Client: The target is the DUF1492 domain-containing protein from Halanaerobiaceae, and the sequence may be one domain of it.
Target sequence: MTIKAGLDNSVFRFVEHELYNYQETIKDLKEINHDDIETKSSGNLLPYDRYSSNRSYPWGSSTEDCGIDLITNKIAYRMKRTIEAIGRAKKRLDDEKKELFRLKYQKGMSWQQITIEINISRRTYYRWRDEIVYITAEEMGLC
The binder is a nanobody, and its starting sequence is the first baseline: QVQLQESGGGLVQPGGSLRLSCAASGTSIRLNDMGWYRQAPGKERELVASISPFGTTDYAESVEGRFTISRDNVKNTLYLQMNSLKPEDTAMYYCRDEDTLSWGQGTQVTVSS

Folding the sequences together gives this model.
Amino acid sequence: MTIKAGLDNSVFRFVEHELYNYQETIKDLKEINHDDIETKSSGNLLPYDRYSSNRSYPWGSSTEDCGIDLITNKIAYRMKRTIEAIGRAKKRLDDEKKELFRLKYQKGMSWQQITIEINISRRTYYRWRDEIVYITAEEMGLC
Amino acid sequence: QVQLQESGGGLVQPGGSLRLSCAASGTSIRLNDMGWYRQAPGKERELVASISPFGTTDYAESVEGRFTISRDNVKNTLYLQMNSLKPEDTAMYYCRDEDTLSWGQGTQVTVSS
């Protein structure tokens, strides 16, 4: 079992996956909630406009729709918990690590591009990356 | 490029109200964590209020119950409603997009009789 940043390698990879998908997860959840930001309960369904994924959600059957709505609510709840955990992690980062978060996970830049962009060493890059991942794992309850 | 433009500041008497606006371009505030900060002369900039993409808000203790952060995703505009203003609320107020790490230029709020 390989340890990275004080984490099991599988936990590290899972957390990085969620960090890379953070903005897409927000976008997907807003489509489920019909984009209303008041966090009112009316947004507990998947978008009606056919998700671009291969998931199919039948409309028009009240009994089967009720069962699908319960599964959809569990998916949306888990997405929201993940988003909130990452949000809490971001608040714990200083501005330097927030910038690394943005460049790496939001813009998808390579370590080579990032080290030049913010003028840090490769060693510092990986140290800060490991801190971001560890803090996020803590907020997710995975360590 | 990301631009944040604050407006709505001014001079107001104690107990008064103001609403600050922050118009965003080059980014969608719909998907981002957003915040209002303030900086009084000789002090460090401090977070006043924040709002998540799903409307979860957080406030500094000094303003809780008096200030309300909100946004209009159609207009791509962040708001801060400030009620029951006190002289200690006097500061330059800044809008921030917490995902792009961009700042506005600020709008002055002065509370004095």
Everything said here about effects rests on structures predicted by computer and scored where the two proteins meet, not on measurements. Numbers run sequentially along each chain as shown. What does the P53W/L101I mutant do, with one mutation in CDR2 and one in CDR3?

Consultant: P53W/L101I is predicted to be strongly deleterious, so the baseline stays. In the baseline, binder Pro53 packs against target Ile26 and its backbone hydrogen-bonds to target Lys30, while Leu101 packs against target Lys98 and Glu99. The mutant has no reliable predicted placement, so its new contacts can't be read. The much greater bulk of tryptophan may be part of the problem, but the two mutations aren't separated.

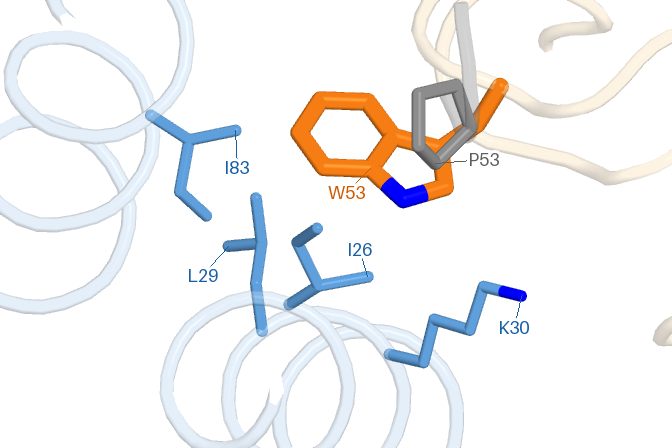
P53W in close-up, with the old side chain in gray, the new one in orange and target residues Ile26, Leu29, Lys30 and Ile83 in blue. Here and below, any dashes link polar atoms that lie close in one sampled model; the text goes by what most predictions agree on, which may be fewer bonds.

Client: And R30L/L101V, which changes CDR1 and CDR3?

Consultant: This mutant is predicted to be deleterious, and the baseline is kept. Arg30 packs on target Lys30 and hydrogen-bonds to it through its backbone, although the two positive charges sit close together. Leu101 rests on target Lys98 and Glu99. The contacts don't explain the loss: leucine removes the like charge, valine is still hydrophobic, and the model gives no dependable view of the mutant.

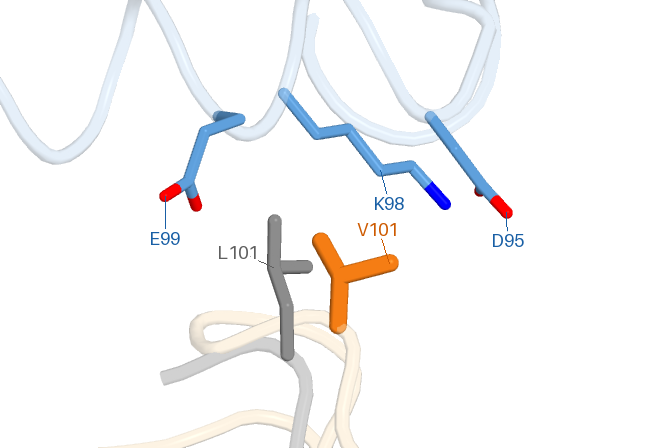
L101V in close-up, with target residues Asp95, Lys98 and Glu99.

Client: What about R30Y/L31V, two neighbours in CDR1?

Consultant: It is predicted to be deleterious, so nothing is carried forward. Arg30 makes the Lys30 contacts already described, and Leu31 beside it packs on target Ile26, Lys27 and Lys30. Valine is smaller than leucine and may cover less of that surface. That is only an inference, because the mutant's pose is uncertain and Tyr30 changes at the same time.

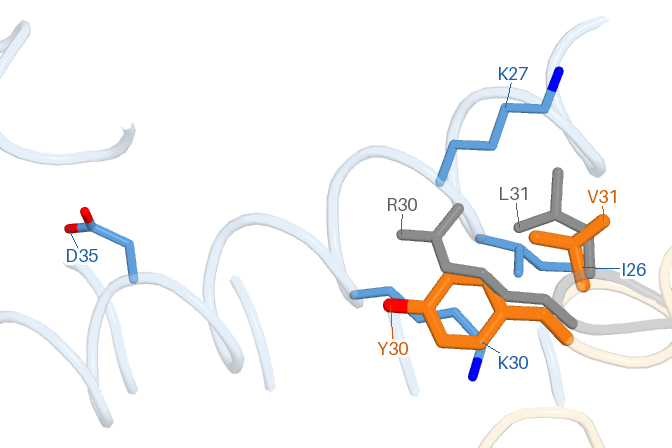
L31V and R30Y in close-up, with target residues Ile26, Lys27, Lys30 and Asp35.

Client: Consider G55K/D99R, in CDR2 and CDR3.

Consultant: That pair is predicted to be strongly deleterious, and the baseline remains. Gly55 has no lasting contact with the target. Asp99, by contrast, forms a salt bridge with target Lys90, and its backbone hydrogen-bonds to target Gln106. Arginine would set a positive charge where a negative one had faced Lys90, which probably hurts. The mutant's own contacts can't be trusted, and Lys55 may also contribute.

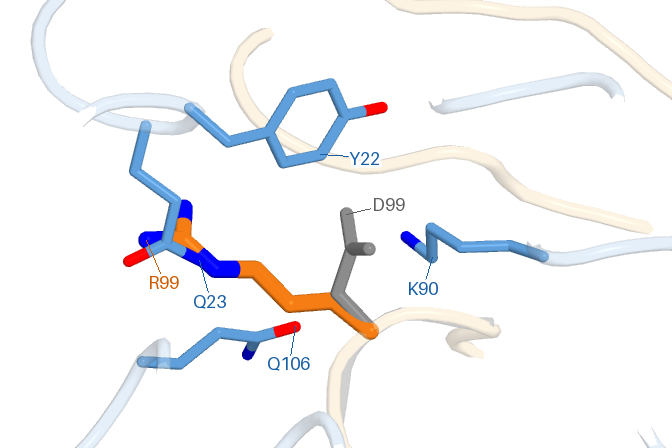
D99R laid onto the earlier design's pose, with target residues Tyr22, Gln23, Lys90 and Gln106.

Client: How does F54W/R96K fare, again in CDR2 and CDR3?

Consultant: F54W/R96K is predicted to be strongly deleterious; the baseline holds. Phe54 packs on target Ile26, Leu29, Lys30 and Ile83. Arg96 forms a salt bridge with target Asp95, though target Lys98 lies near enough to be a like-charge neighbour. Lysine keeps the positive charge, so loss of charge can't be the reason. Tryptophan's extra size is a possible one, but no settled pose exists to check it against.

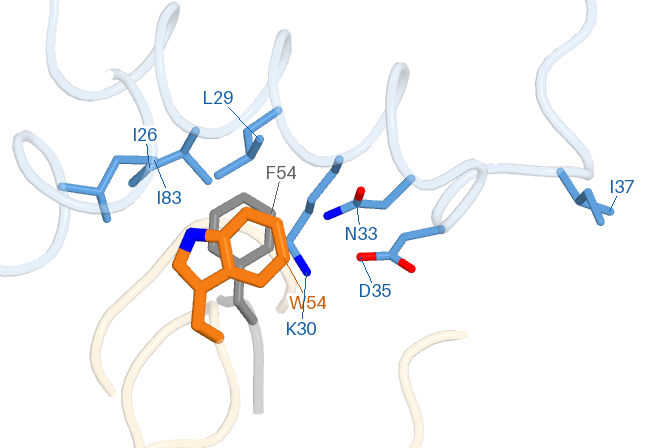
F54W in close-up, with target residues Ile26, Leu29, Lys30, Asn33, Asp35, Ile37 and Ile83.

Client: Then G55L/R96G, at two positions already discussed?

Consultant: Again the mutant is predicted to be strongly deleterious and is set aside. Gly55 starts without a steady contact, whereas Arg96 pairs with target Asp95. Glycine has no side chain to hold that salt bridge, which likely accounts for some of the loss. How much Leu55 adds is unknown, since the model doesn't place the mutant with confidence.

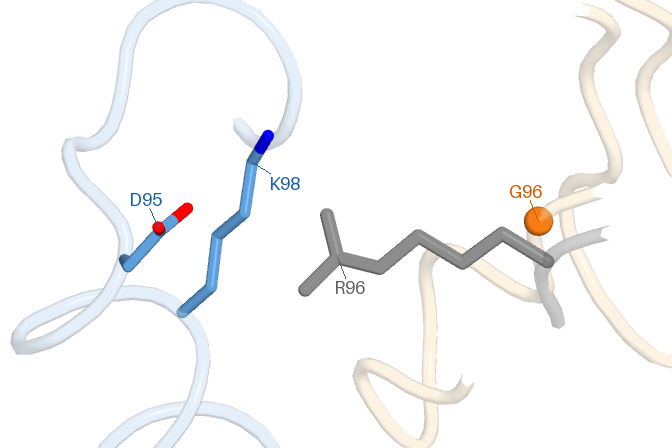
R96G in close-up, with target residues Asp95 and Lys98.

Client: What happens with S28D/R30D, both in CDR1?

Consultant: S28D/R30D is predicted to be neutral, so the baseline is left as it is. Position 28 has no steady target contact with either serine or aspartate. At position 30, the backbone hydrogen bond to target Lys30 and the packing on it both survive, and the like-charge clash becomes a salt bridge. The swap suits a lysine on paper, yet the contacts don't show why it brings no overall gain.

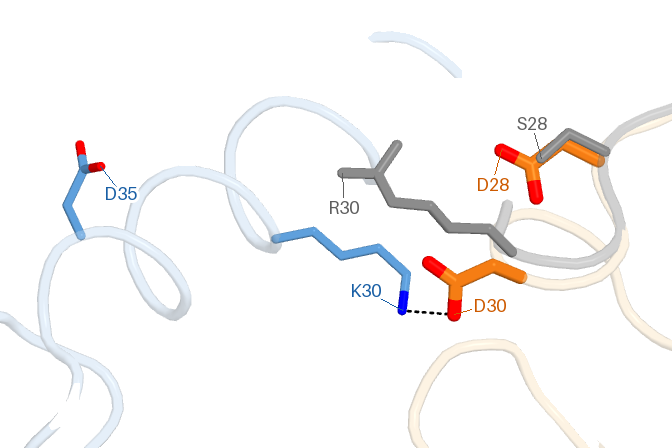
R30D and S28D in close-up, with target residues Lys30 and Asp35.

Client: And D33I/R96D, spanning CDR1 and CDR3?

Consultant: The prediction is strongly deleterious, and the baseline stands. Asp33 hydrogen-bonds to target Tyr22 and forms a salt bridge with target Lys90, while Arg96 pairs with target Asp95. Isoleucine has no charge for Lys90, and Asp96 would put a negative charge near another one. Both changes plausibly harm the interface, but the mutant lacks a credible pose and the pair can't be split.

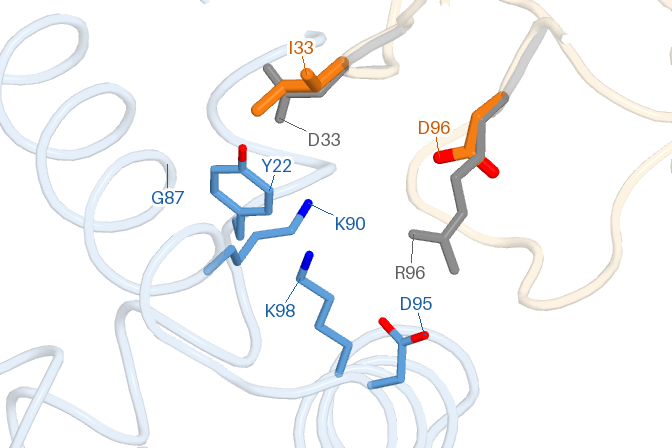
D33I and R96D laid onto the earlier design's pose, with target residues Tyr22, Gly87, Lys90, Asp95 and Lys98.

Client: What does L101Y do by itself in CDR3?

Consultant: On its own, L101Y is predicted to be strongly deleterious, and the baseline is retained. Leu101 is a compact hydrophobic residue packed on target Lys98 and Glu99. Tyrosine is larger and carries a polar hydroxyl, so it may not fit the same space. Where it goes instead is unclear from the model, but here the loss does belong to this one mutation.

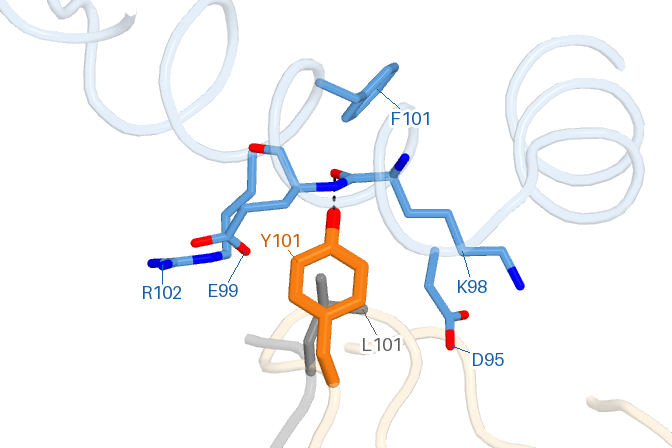
L101Y in close-up, with target residues Asp95, Lys98, Glu99, Phe101 and Arg102.

Client: R30Y/F54H puts an aromatic ring in CDR1 and changes one in CDR2. What is its effect?

Consultant: It is predicted to be strongly deleterious, with no change to the baseline. Arg30 gives up its place on target Lys30, and Phe54 gives up its packing against target Ile26, Leu29, Lys30 and Ile83. Histidine is more polar than phenylalanine, so it probably suits the greasy part of that patch less well. The mutant's arrangement is too uncertain to show which mutation matters more.

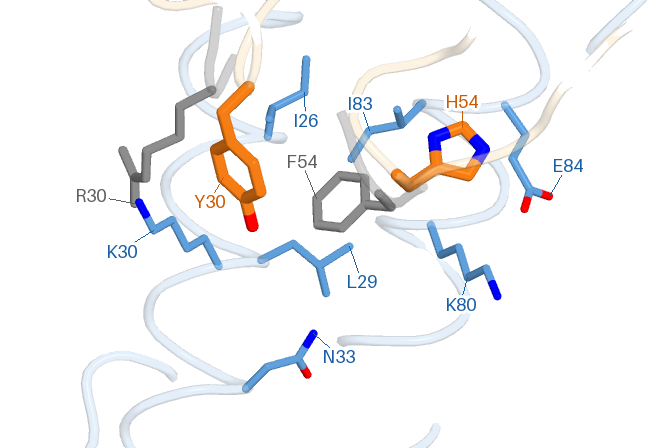
F54H and R30Y in close-up, with target residues Ile26, Leu29, Lys30, Asn33, Lys80, Ile83 and Glu84.

Client: How about D33N/F54Y, which looks milder?

Consultant: Despite the similar shapes, D33N/F54Y is predicted to be strongly deleterious, and the baseline carries on. Asparagine is close to aspartate in size but has no charge, so it can't keep the salt bridge with target Lys90. That may be a large part of the loss. Tyr54 also adds a hydroxyl where Phe54 packed on the hydrophobic patch, and the model offers no firm pose that would separate the two.

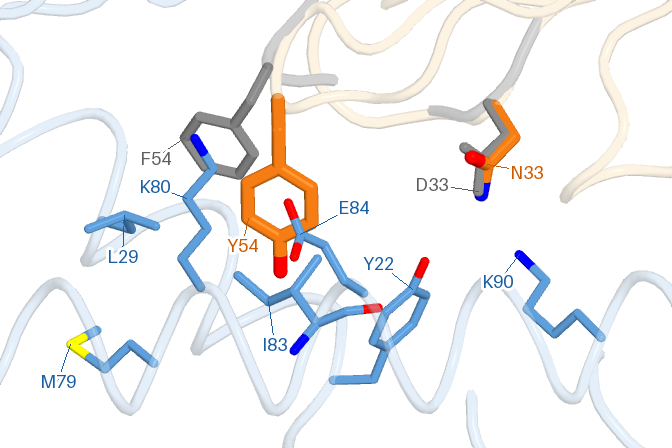
F54Y and D33N laid onto the earlier design's pose, with target residues Tyr22, Leu29, Met79, Lys80, Ile83, Glu84 and Lys90.

Client: What of S50T/F54L, both in CDR2?

Consultant: S50T/F54L is predicted to be beneficial and becomes the new baseline. Residue 50 only grazes target Lys91, before and after. Phe54 packed on target Ile26, Leu29, Lys30 and Ile83; Leu54 packs on Leu29, Lys80 and Ile83. A smaller, non-aromatic side chain may sit better there, though the contact list is no longer than before and Thr50 could have a share in the gain.

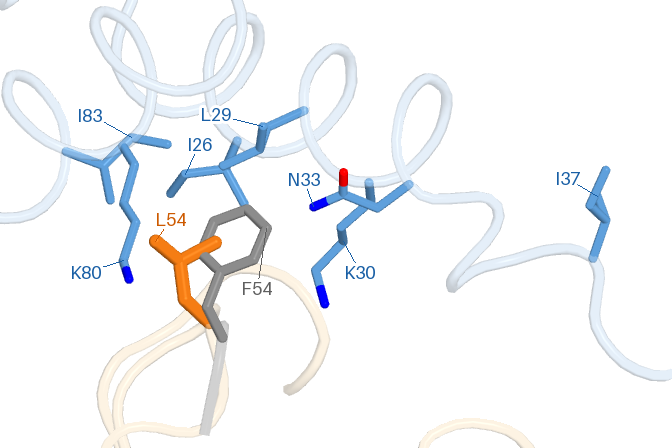
F54L in close-up, with target residues Ile26, Leu29, Lys30, Asn33, Ile37, Lys80 and Ile83.

Client: On that baseline, what does R30D/L31M do in CDR1?

Consultant: R30D/L31M is predicted to be beneficial, and it becomes the baseline. Arg30 had been packing on target Lys30 and pairing with target Asp36. Asp30 gives those up for a backbone hydrogen bond to Lys30, while Met31 keeps Leu31's packing on target Ile26, Lys27 and Lys30. Elsewhere, binder Asp58 gains a salt bridge with target Lys91, and binder Arg71 comes near Lys30 as a like charge. A negative residue 30 probably suits this lysine-rich area better, but the pair shares the credit.

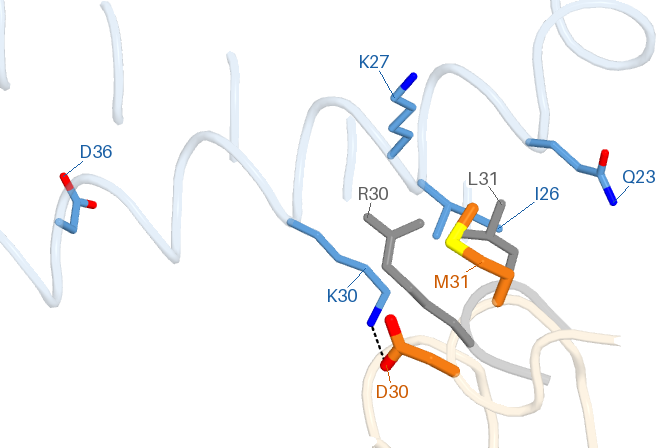
L31M and R30D in close-up, with target residues Gln23, Ile26, Lys27, Lys30 and Asp36.

Client: Now D30R/L54Y, which touches two recently changed positions.

Consultant: This one is predicted to be strongly deleterious, so the baseline keeps Asp30 and Leu54. Asp30 holds target Lys30 by a backbone hydrogen bond, and Leu54 packs on target Leu29, Lys80 and Ile83. Arg30 brings a positive charge back beside Lys30, a likely handicap. Tyr54 may be another, but neither can be judged alone without a dependable pose.

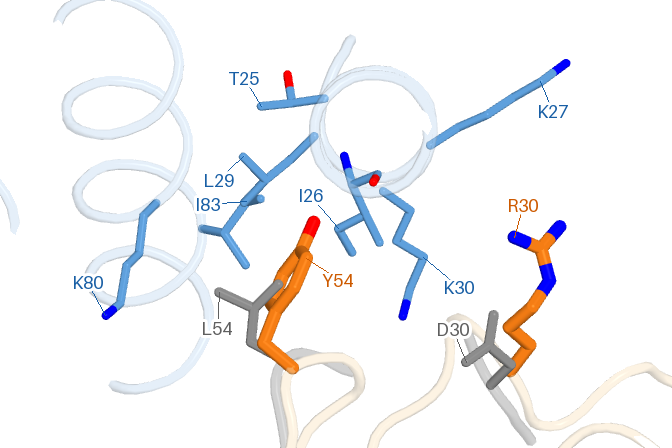
L54Y and D30R laid onto the earlier design's pose, with target residues Thr25, Ile26, Lys27, Leu29, Lys30, Lys80 and Ile83.

Client: What is the effect of D33Y alone?

Consultant: D33Y is predicted to be deleterious, and the baseline is unchanged. Asp33 makes a salt bridge with target Lys90. Tyr33 packs on target Gly87 instead and has no negative charge to offer the lysine. Losing that charge pair is the likeliest reason, and with a single mutation the loss can be assigned to this position.

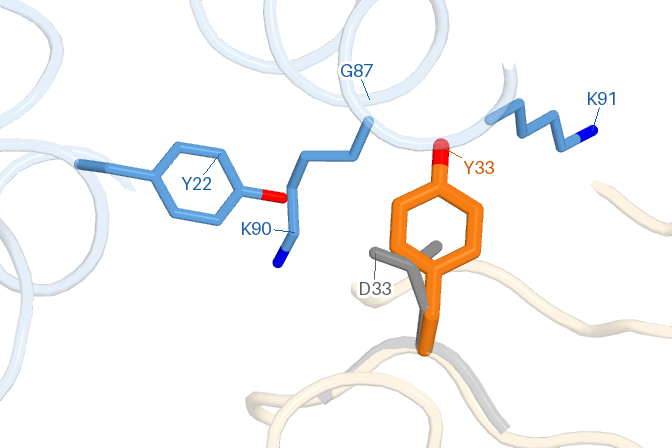
D33Y in close-up, with target residues Tyr22, Gly87, Lys90 and Lys91.

Client: And M31K/L54F, which returns phenylalanine to position 54?

Consultant: M31K/L54F is predicted to be strongly deleterious; the baseline survives. Met31 packs on target Ile26, Lys27 and Lys30, so Lys31 would bring a positive charge towards two others, which is probably unfavourable. Phe54 would replace the leucine that packs on target Leu29, Lys80 and Ile83. The mutant isn't placed reliably, so its share of the loss stays open.

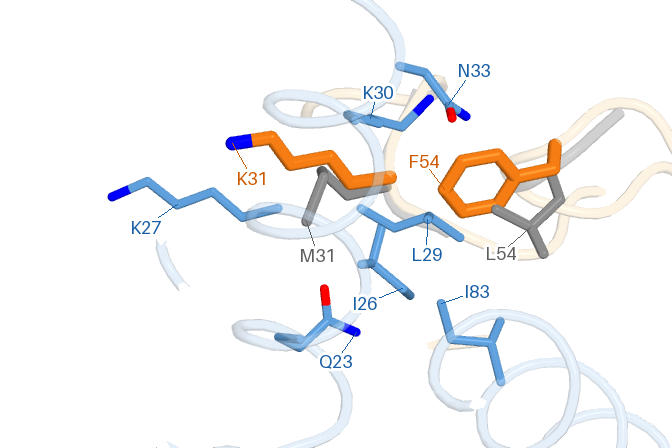
L54F and M31K in close-up, with target residues Gln23, Ile26, Lys27, Leu29, Lys30, Asn33 and Ile83.

Client: How does D33Q/L54Y do?

Consultant: D33Q/L54Y is predicted to be strongly deleterious, and the baseline stays put, although the mutant gains many contacts. The side chain of Tyr54 hydrogen-bonds to the backbone of target Ile26 and Lys30, and it packs on Ile26, Leu29, Lys30 and Ile83. Binder Thr50 packs on target Lys91, and Ser52 and Thr56 hydrogen-bond to target Glu84. Against that, Gln33 only lightly meets target Tyr22, Gly87 and Lys91, and the salt bridge to Lys90 is gone. That lost charge pair may matter, but the contacts don't fully explain so large a drop.

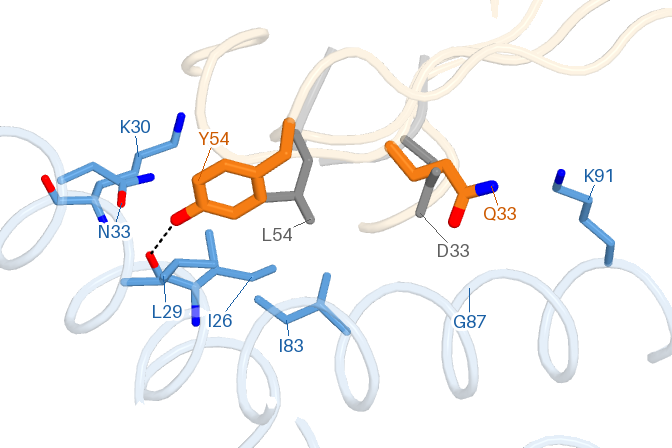
L54Y and D33Q in close-up, with target residues Ile26, Leu29, Lys30, Asn33, Ile83, Gly87 and Lys91.

Client: What does L101V do alone on the present baseline?

Consultant: Here L101V is predicted to be beneficial, and it joins the baseline. Leu101 packs on target Lys98 and Glu99; Val101 packs on Asp95 and Lys98, and binder Met31 also reaches target Gln23. The smaller hydrophobic side chain may simply fit better. The same mutation sat in a losing pair with R30L on the starting design, so either that partner or the different background could account for the contrast.

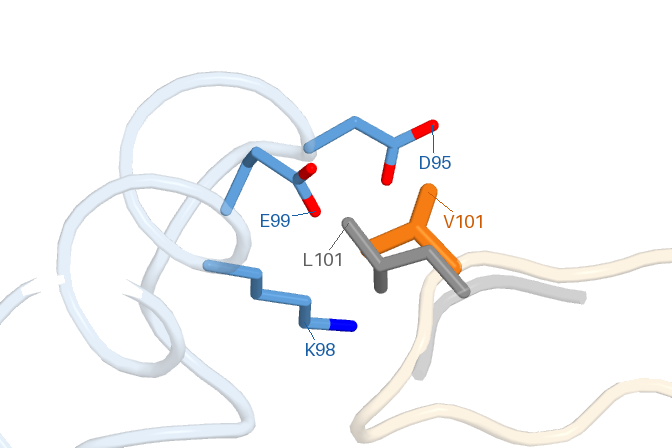
L101V in close-up, with target residues Asp95, Lys98 and Glu99.

Client: Which design is best overall, and what does this target want from a binder?

Consultant: The best is the last baseline, which carries R30D, L31M, S50T, F54L and L101V. Together they are predicted to be strongly beneficial relative to the start, and the predicted interface is a confident one.
Final sequence: QVQLQESGGGLVQPGGSLRLSCAASGTSIDMNDMGWYRQAPGKERELVATISPLGTTDYAESVEGRFTISRDNVKNTLYLQMNSLKPEDTAMYYCRDEDTVSWGQGTQVTVSS

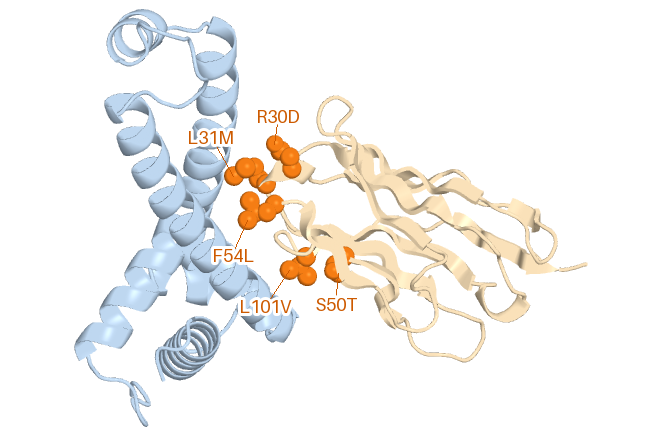
The whole final complex, with the target in pale blue, the binder in pale orange and the side chains that differ from the start as orange spheres.

Consultant: The predictions favor matching charges across a lysine-rich helical surface. Position 33 wants aspartate for target Lys90: every replacement tried is deleterious, and tyrosine shows it alone. Asp99 also pairs with Lys90, and its one replacement, arginine, fails alongside another mutation. Arg96 faces target Asp95, and lysine, glycine and aspartate all fail there, though always in pairs. Asp30 suits target Lys30, where the final model shows a salt bridge; its support comes from one neutral pair and one beneficial pair.

Between these charges, the predictions favor modest hydrophobic side chains. Position 54 does best with leucine, since tryptophan, histidine, tyrosine and a return to phenylalanine appear only in losing pairs. Position 31 takes leucine or methionine, while valine and lysine sit in losing pairs. Position 101 favors valine in the final background, and tyrosine is clearly poor there.

What to avoid, then, is a positive charge facing the target's lysines, an uncharged residue at position 33, and bulk at position 101. More doubtful, because each was tested only in company, are tryptophan at position 53 and any side chain in place of Gly55. A longer contact list is no guarantee either, as D33Q/L54Y shows.